# Minibinder variants against a Bacillota class II aldolase/adducin domain protein

The starting design is a helical minibinder of 81 residues that does not settle into any reliable modelled position on its target, a class II aldolase/adducin N-terminal domain-containing protein from Bacillota. All structures and outcomes here are predictions from a model, and none has been checked by experiment.

Target sequence: MSELQEKLDAAIWSAHTLFQKGLVGGSTGNISFLHEYRMYISRSGSCFGRLRQEDFAQVDMQGTILYGKPSKEYPMHLALYQESEAYKAVIHTHSFYATVLSCYADAESHVRNLFAYTPYLFMQTKGNIPCVAYAPPGSDALFCHFKDKTKTKPKILLLKHHGIVAGAEDVYHAFDLIEEMESSAHVYAMLKSCPDEDIDFIPH

Starting binder sequence: MEELRRIYREAEALALEVLKNPSPALSKRYLEEMSAANKKIHKALDEAEDPADKEELREFLRRLDALFMEYYKQERAAADQ

A model of the two together, with the target as the first chain:
């Protein structure tokens, strides 16, 4: 099996699994990976639950469309790939609990609070999860806000009122980050209203 | 392959020039010619059958990409000031 085919299989499996888990729905979400200096990205209007190889558009590292009609949100993926060679895959989801978290006025404070409940998100991100200011989905303003937040080379970005973007060294690591962020946000949502004296927080 | 080598060398030369002498006009020209060059090289890589030709085309892409990443880094630094 070719390296390209292995990456395609990983991306398709991840998309189907994220759809089954409810982290994306309808035509929401987009997934990409790099191969031989081009980005393979889910096409505009595709559904993660039905994603197939023919649903991948191709864009070069400068943003030139080589084949197909990429997701309208491809500029966010490209911004990560342009920021660091460490990024080889990017996944964007509308994860429910992460989105709830993003709606707080002081969302960055709430992101820091996640790390007191379970250890795994901090272990993977070292606490570097920037919040991207709201702009209409698919807008140039959103892409500008997003690009400003890539400078710290984060593995996860929280998009206020929208969802999350994960960038990693391969598709499966990006998938793992999406799951860990959502799991951490879920735990927090369930326990945030409990009195602090009832919670056994992780020592720092 | 001779034409692709010429396309690569011209794109490389322009990248080096914009890194040394940045200007909006030179940046615009660089990005347009780089995009055109990348498109041709990627198409040639897709169509190539000779392993040696594929390796040479991958090296062109590697070098042009590295130069673009340097250009991008320089432009971001300038914008932050």
């Amino acid at each position: 099996m070719s390296e390209l085919q292995e990456k395609l299989d990983a991306a398709i499996w991840s998309a189907h699994t994220l759809f089954q888990k409810g982290l994306v729905g309808g035509s929401t979400g987009n997934i990409s990976f790099l191969h031989e200096y081009r980005m393979y990205i889910s096409r505009s209007g595709s559904c993660f639950g039905r994603l197939r190889q023919e649903d991948f558009a191709q864009v070069d590292m400068q943003g030139t469309i080589l084949y197909g009609k990429p997701s309208k949100e491809y500029p966010m993926h490209l911004a990560l790939y342009q920021e660091s060679e460490a990024y080889k895959a990017v996944i964007h989801t509308h994860s429910f609990y992460a989105t709830v978290l993003s709606c707080y006025a002081d969302a960055e404070s709430h992101v820091r609070n996640l790390f007191a409940y379970t250890p795994y998100l901090f272990m993977q991100t070292k606490g570097n999860i920037p919040c991207v200011a709201y702009a209409p989905p698919g807008s140039d303003a959103l892409f500008c806000h997003f690009k400003d937040k890539t400078k710290t080379k984060p593995k996860i970005l929280l998009l206020k009122h929208h969802g999350i973007v994960a960038g990693a060294e391969d598709v499966y690591h990006a998938f793992d980050l999406i799951e860990e962020m959502e799991s951490s946000a879920h735990v927090y949502a369930m326990l945030k209203s409990c009195p602090d004296e009832d919670i056994d927080f992780i020592p720092h | 392959m001779e034409e692709l080598r010429r396309i690569y060398r011209e794109a490389e030369a322009l990248a080096l020039e914009v890194l040394k002498n940045p200007s909006p006009a030179l940046s615009k020209r660089y990005l347009e010619e780089m995009s055109a060059a990348n498109k041709k090289i990627h198409k040639a890589l897709d169509e190539a059958e000779d392993p040696a030709d594929k390796e040479e085309l991958r090296e062109f892409l590697r070098r042009l990409d590295a130069l673009f990443m340097e250009y991008y880094k320089q432009e971001r630094a300038a914008a932050d000031q």

Mutations are always in the binder. Each variant is built on the best design so far and compared with it.

Variant 1. With D46N/D65P present, the binder's hold on the target is predicted to loosen. Position 46 lies in helix 2 and position 65 in helix 3. Neither this variant nor the start can be placed reliably, so there are no contacts to compare. Proline tends to disrupt a helix, which is a plausible cause, but its effect cannot be separated from that of D46N. Both mutations are dropped.

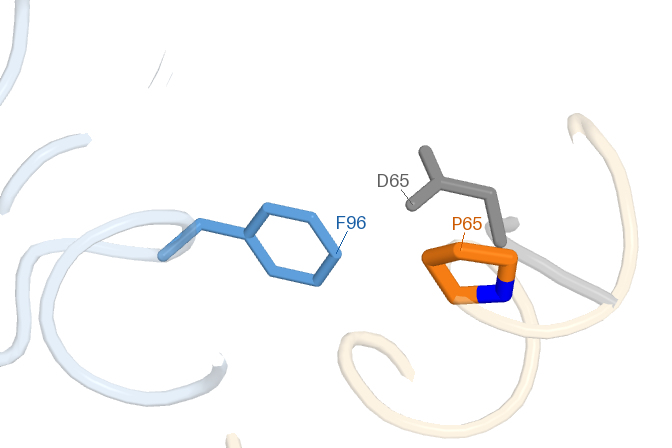
D65P with target F96, the old binder laid onto the new pose; in the close-ups the old side chain is gray, the new one orange and target residues blue. These views use one predicted model apiece and draw its polar contacts as dashes; a bond that most other predictions lack is treated as absent in the text.

Variant 2. The binder with D65T is a far stronger predicted hit than the start. Where D65 has no dependable placement, T65 rests against target Y37 and M61 in a well-defined complex. Burying an aspartate's charge beside aromatic and methionine side chains is costly, so a small, neutral threonine with a methyl group probably suits this patch much better. D65T is carried forward.

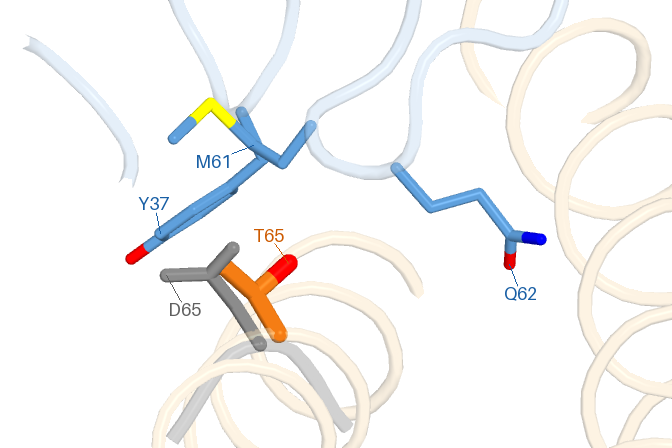
D65T with target Y37, M61 and Q62.

Variant 3. The R62E/M69L form is expected to grip the target about as tightly as the best design so far. Both helix 3 positions keep their partners: 62 lies against target Y37 despite the charge reversal, and 69 against target Q82. Binder R76 also picks up a contact with target K147. The packing at 62 may rely on the carbon stretch that arginine and glutamate share, while leucine preserves the nonpolar character of 69. Neither mutation is kept.

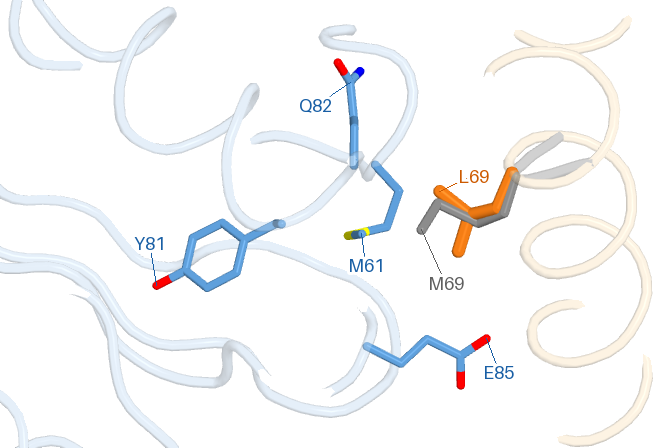
M69L with target M61, Y81, Q82 and E85.

Variant 4. For K39F/D46Y, the computed verdict is strongly destabilizing for binding. Before these helix 2 mutations, K39 leans on target T64 and D46 forms a salt bridge with target R38. Afterwards the binder has no reliable position. Losing the charge pair, fitting in two bulky rings, or both could be responsible. K39 and D46 stay.

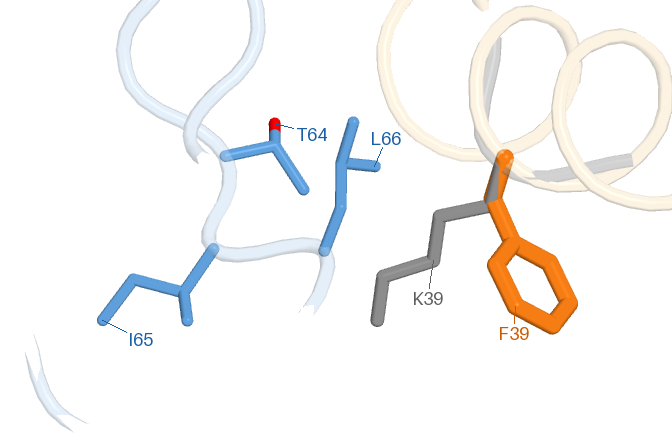
K39F with target T64, I65 and L66, the variant laid onto the earlier design's pose.

Variant 5. The S35L variant is predicted to bind far less avidly than the best design so far. S35, in helix 2, hydrogen-bonds to target T64, whereas leucine has no hydroxyl and lies against target Q62 instead. Nearby, binder N38 switches its hydrogen bond from target D60 to Q62, and the backbone hydrogen bond between binder L31 and target Q62 disappears. The larger, nonpolar side chain seems to upset a closely fitted polar network. S35 is retained.

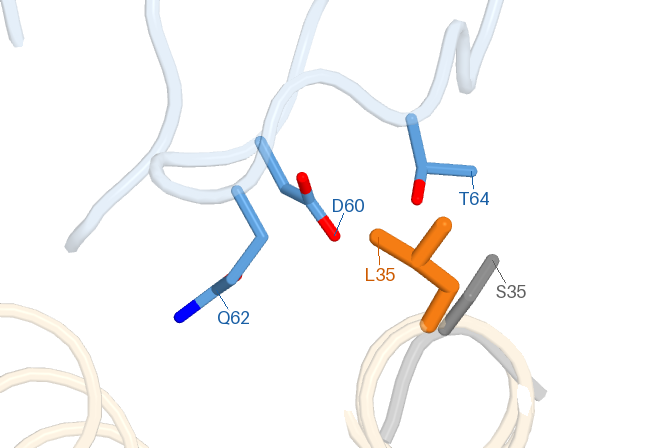
S35L with target D60, Q62 and T64.

Variant 6. Owing to R58E/Y72L, the modelled complex weakens sharply. In helix 3, R58 lies against target E36 and forms a salt bridge with it, while E58 puts two negative charges close together. Y72 touches target Q82 and K147, but L72 reaches only Q82. Binder N38 also loses its bond to target D60, and binder S35 gains a backbone hydrogen bond with target Q62. Repulsion at E36 is a likely contributor, though the two mutations are not tried separately. Both are discarded.

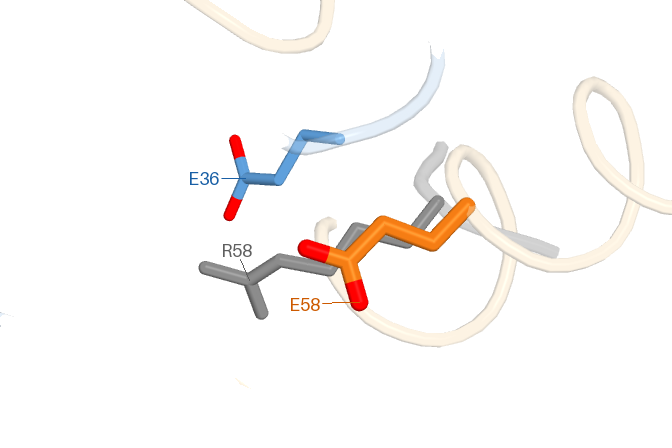
R58E with target E36.

Variant 7. Once N38E is present, the binder's hold is expected to loosen greatly. This helix 2 residue trades its hydrogen bond to target D60 for a salt bridge with target R38. The backbone bond between binder L31 and target Q62 is lost, as is the packing of binder K39 and R58 against target T64 and E36, respectively. A carboxylate probably sits poorly beside the acidic D60, and turning toward R38 may pull the binder out of register. N38 stays.

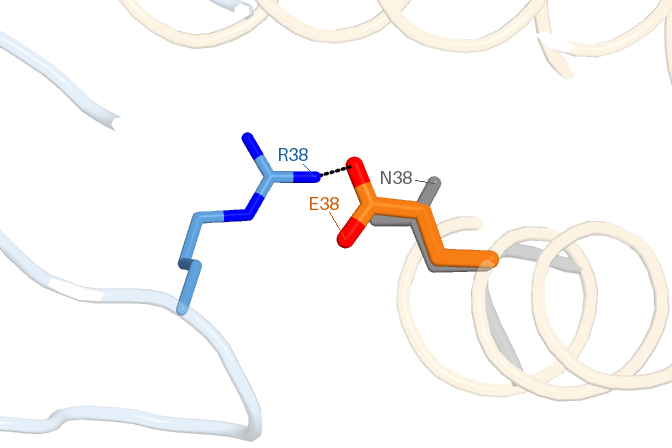
N38E with target R38, the old binder laid onto the new pose.

Variant 8. The binder with M34S/R58K is a stronger predicted hit than the best design so far. In helix 2, M34 only rests against target Q62, whereas S34 hydrogen-bonds to it, and binder N38 gains a bond to the same glutamine. K58 preserves the arginine's packing and salt bridge with target E36. Better polar pairing around Q62 is a reasonable explanation, but the gain can only be assigned to the two mutations together. Both are carried forward with D65T.

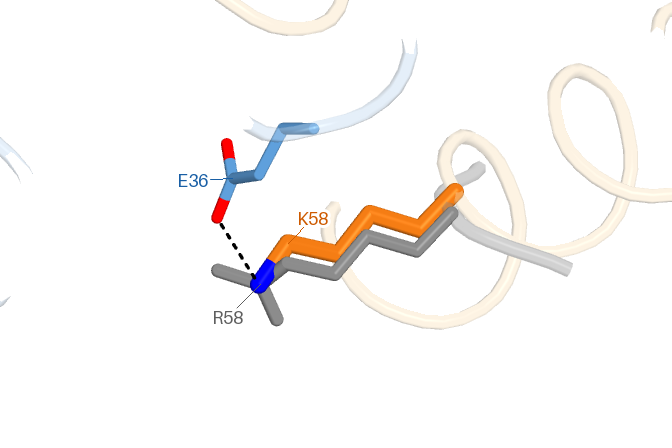
R58K with target E36.

Variant 9. The S34N/Y72N form is modelled as gripping about as tightly as the best design so far. N34 maintains the hydrogen bond to target Q62, while N72 only grazes target Q82 and gives up the tyrosine's contact with K147. Binder K39 gains a contact with target L66, and binder N38 loses its bonds to target D60 and Q62. The contacts do not readily explain why these losses cost so little. The ring at 72 may be dispensable, or the other changes may compensate. Neither mutation is kept.

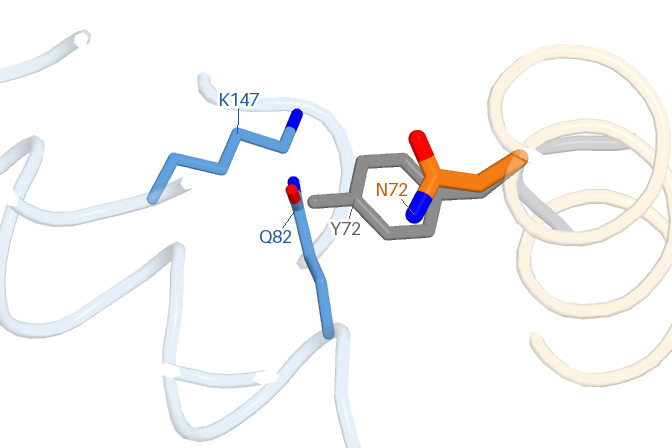
Y72N with target Q82 and K147.

Variant 10. For F68A, the predicted effect on binding is strongly destabilizing. From helix 3, F68 spans target M61, Q62 and Q82, but alanine touches only Q62. The backbone bond between binder L31 and target Q62 also goes, and a new hydrogen bond from binder Y72 to the Q62 backbone does not make up the difference. The ring probably fills space against M61 that a methyl group leaves empty. F68 is retained.

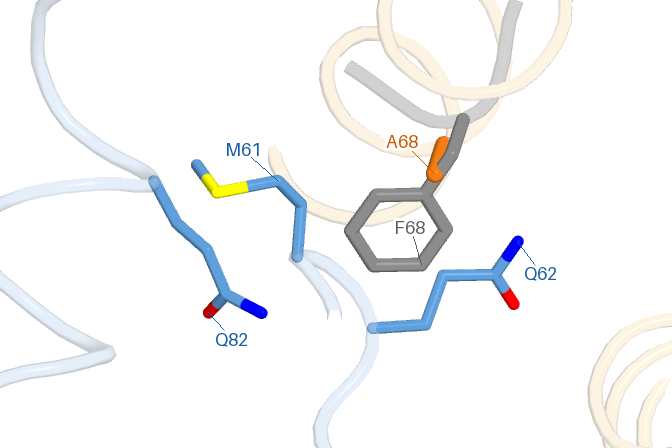
F68A with target M61, Q62 and Q82.

Variant 11. The H42F/L45F variant is expected to bind more avidly than the best design so far. In helix 2, H42 contacts target Y37, R38 and L66 and hydrogen-bonds with R38. F42 gives up that hydrogen bonding but keeps the packing and extends it to target D60. L45 only brushes target E36 and R38, whereas F45 sits against E36. Binder K58 also gains a contact with target Y37, and binder M69 with target M61, while binder N38 loses its bond to target Q62. Broader packing appears to outweigh the lost hydrogen bonds, although each ring's share is unknown. Both mutations are carried forward.

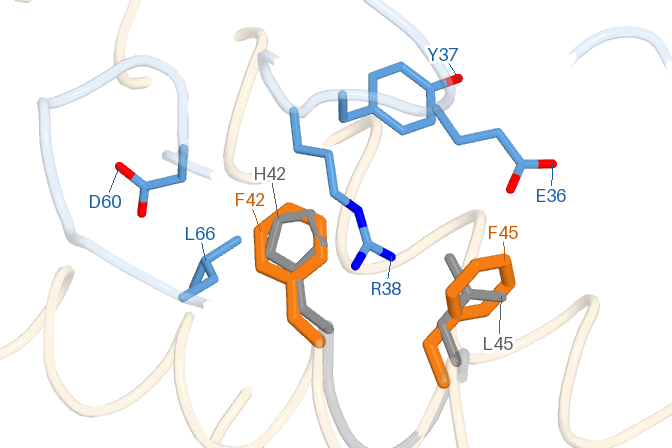
H42F/L45F with target E36, Y37, R38, D60 and L66.

Variant 12. With L31E, the modelled complex stays about as stable as before. This helix 2 position makes a backbone hydrogen bond with target Q62 as either leucine or glutamate, which may be why the side chain matters little. Binder F68 loses touch with target Q82 at no evident cost. L31E is not kept.

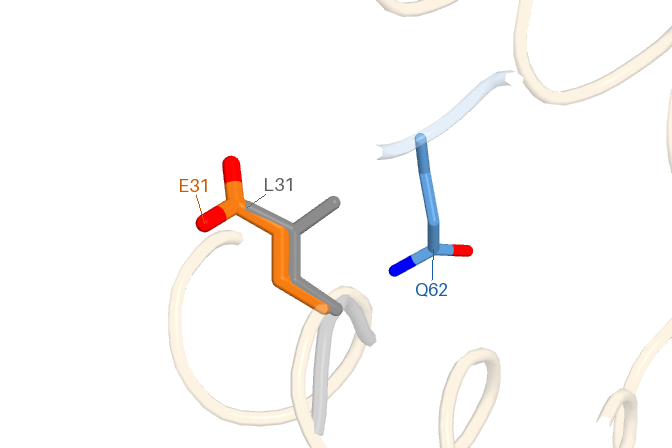
L31E with target Q62.

Variant 13. With F68Y present, the binder's predicted hold is essentially unchanged. Tyrosine keeps the ring's contacts with target M61, Q62 and Q82 and adds a hydrogen bond to Q82. That bond may only repay the cost of taking the hydroxyl out of water. F68 stays.

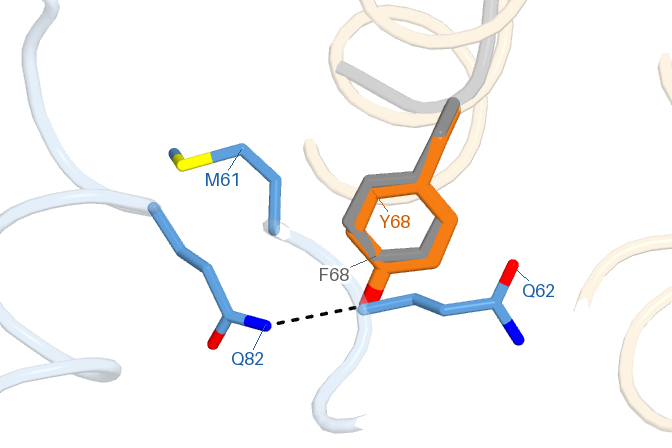
F68Y with target M61, Q62 and Q82.

Variant 14. The binder with R62E/F68Y is predicted to be a hit comparable to the best design so far. E62 lies against target Y37 as the arginine does. Y68 still packs with target M61 and Q62, but meets Q82 through a hydrogen bond in place of packing, and binder K58 loses its packing against target E36. The result again suggests that charge matters little at 62 and that either ring serves at 68. Neither mutation is kept.

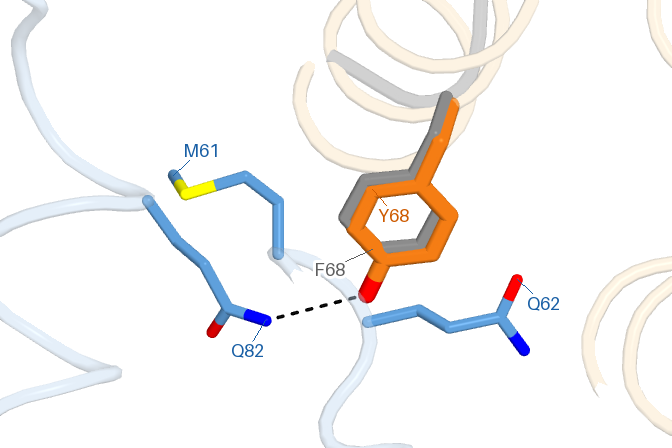
F68Y, as part of R62E/F68Y, with target M61, Q62 and Q82.

Variant 15. The R9K/A52E form is expected to grip the target about as tightly as the best design so far. Position 9 in helix 1 and position 52 in helix 3 make no lasting contact with the target before or after mutation, which fits the lack of effect. Both mutations are left out.

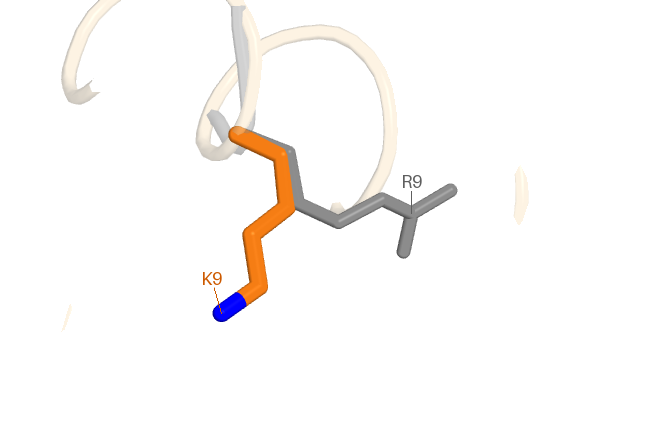
R9K, with no target residue near enough to be drawn.

## The best design

Variant 11 is the best design overall. It carries M34S/H42F/L45F/R58K/D65T, ranks far above the start, and has a confidently predicted interface formed by helices 2 and 3.

Final binder sequence: MEELRRIYREAEALALEVLKNPSPALSKRYLEESSAANKKIFKAFDEAEDPADKEELKEFLRRLTALFMEYYKQERAAADQ

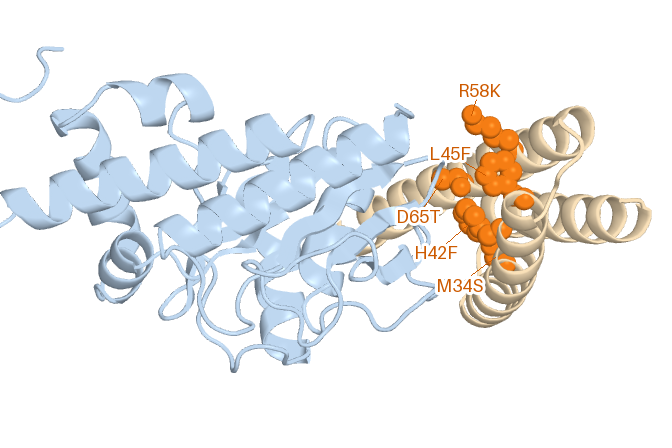
The whole final complex, with the target pale blue, the binder pale orange and the side chains that differ from the start as orange spheres.

## What this target wants from a binder

The predictions favor uncharged packing against the target loops that carry Y37 and M61. The clearest evidence comes from single mutations in the binder: threonine does far better than aspartate at 65, and position 68 calls for an aromatic ring, with phenylalanine and tyrosine about equal. Phenylalanines at 42 and 45, favored as a pair, extend the packing across target E36, Y37, R38, D60 and L66.

Facing target D60, Q62 and T64, the predictions favor small, neutral hydrogen-bonding side chains: serine or asparagine at 34, serine at 35 and asparagine at 38. Individual bonds here can be lost without penalty, but the backbone bond between binder L31 and target Q62 disappears in several of the large predicted losses and may mark a well-seated helix.

Around these patches, the best model pairs opposite charges: binder K58 with target E36, binder D46 with target R38, binder R76 with target E83, and binder D80 with target K151. Positions 46 and 58 are changed only alongside other mutations, and 76 and 80 not at all, so the worth of each salt bridge is uncertain. Binder positions 9, 31, 52, 62 and 69 tolerate the substitutions tried.

The predictions argue against an acidic residue at binder position 38 or 65, a bulky nonpolar one at 35, and removal of the ring at 68. With less certainty, because the evidence comes from paired mutations, they also disfavor an acid at 58, proline at 65, and aromatic replacements for K39 and D46.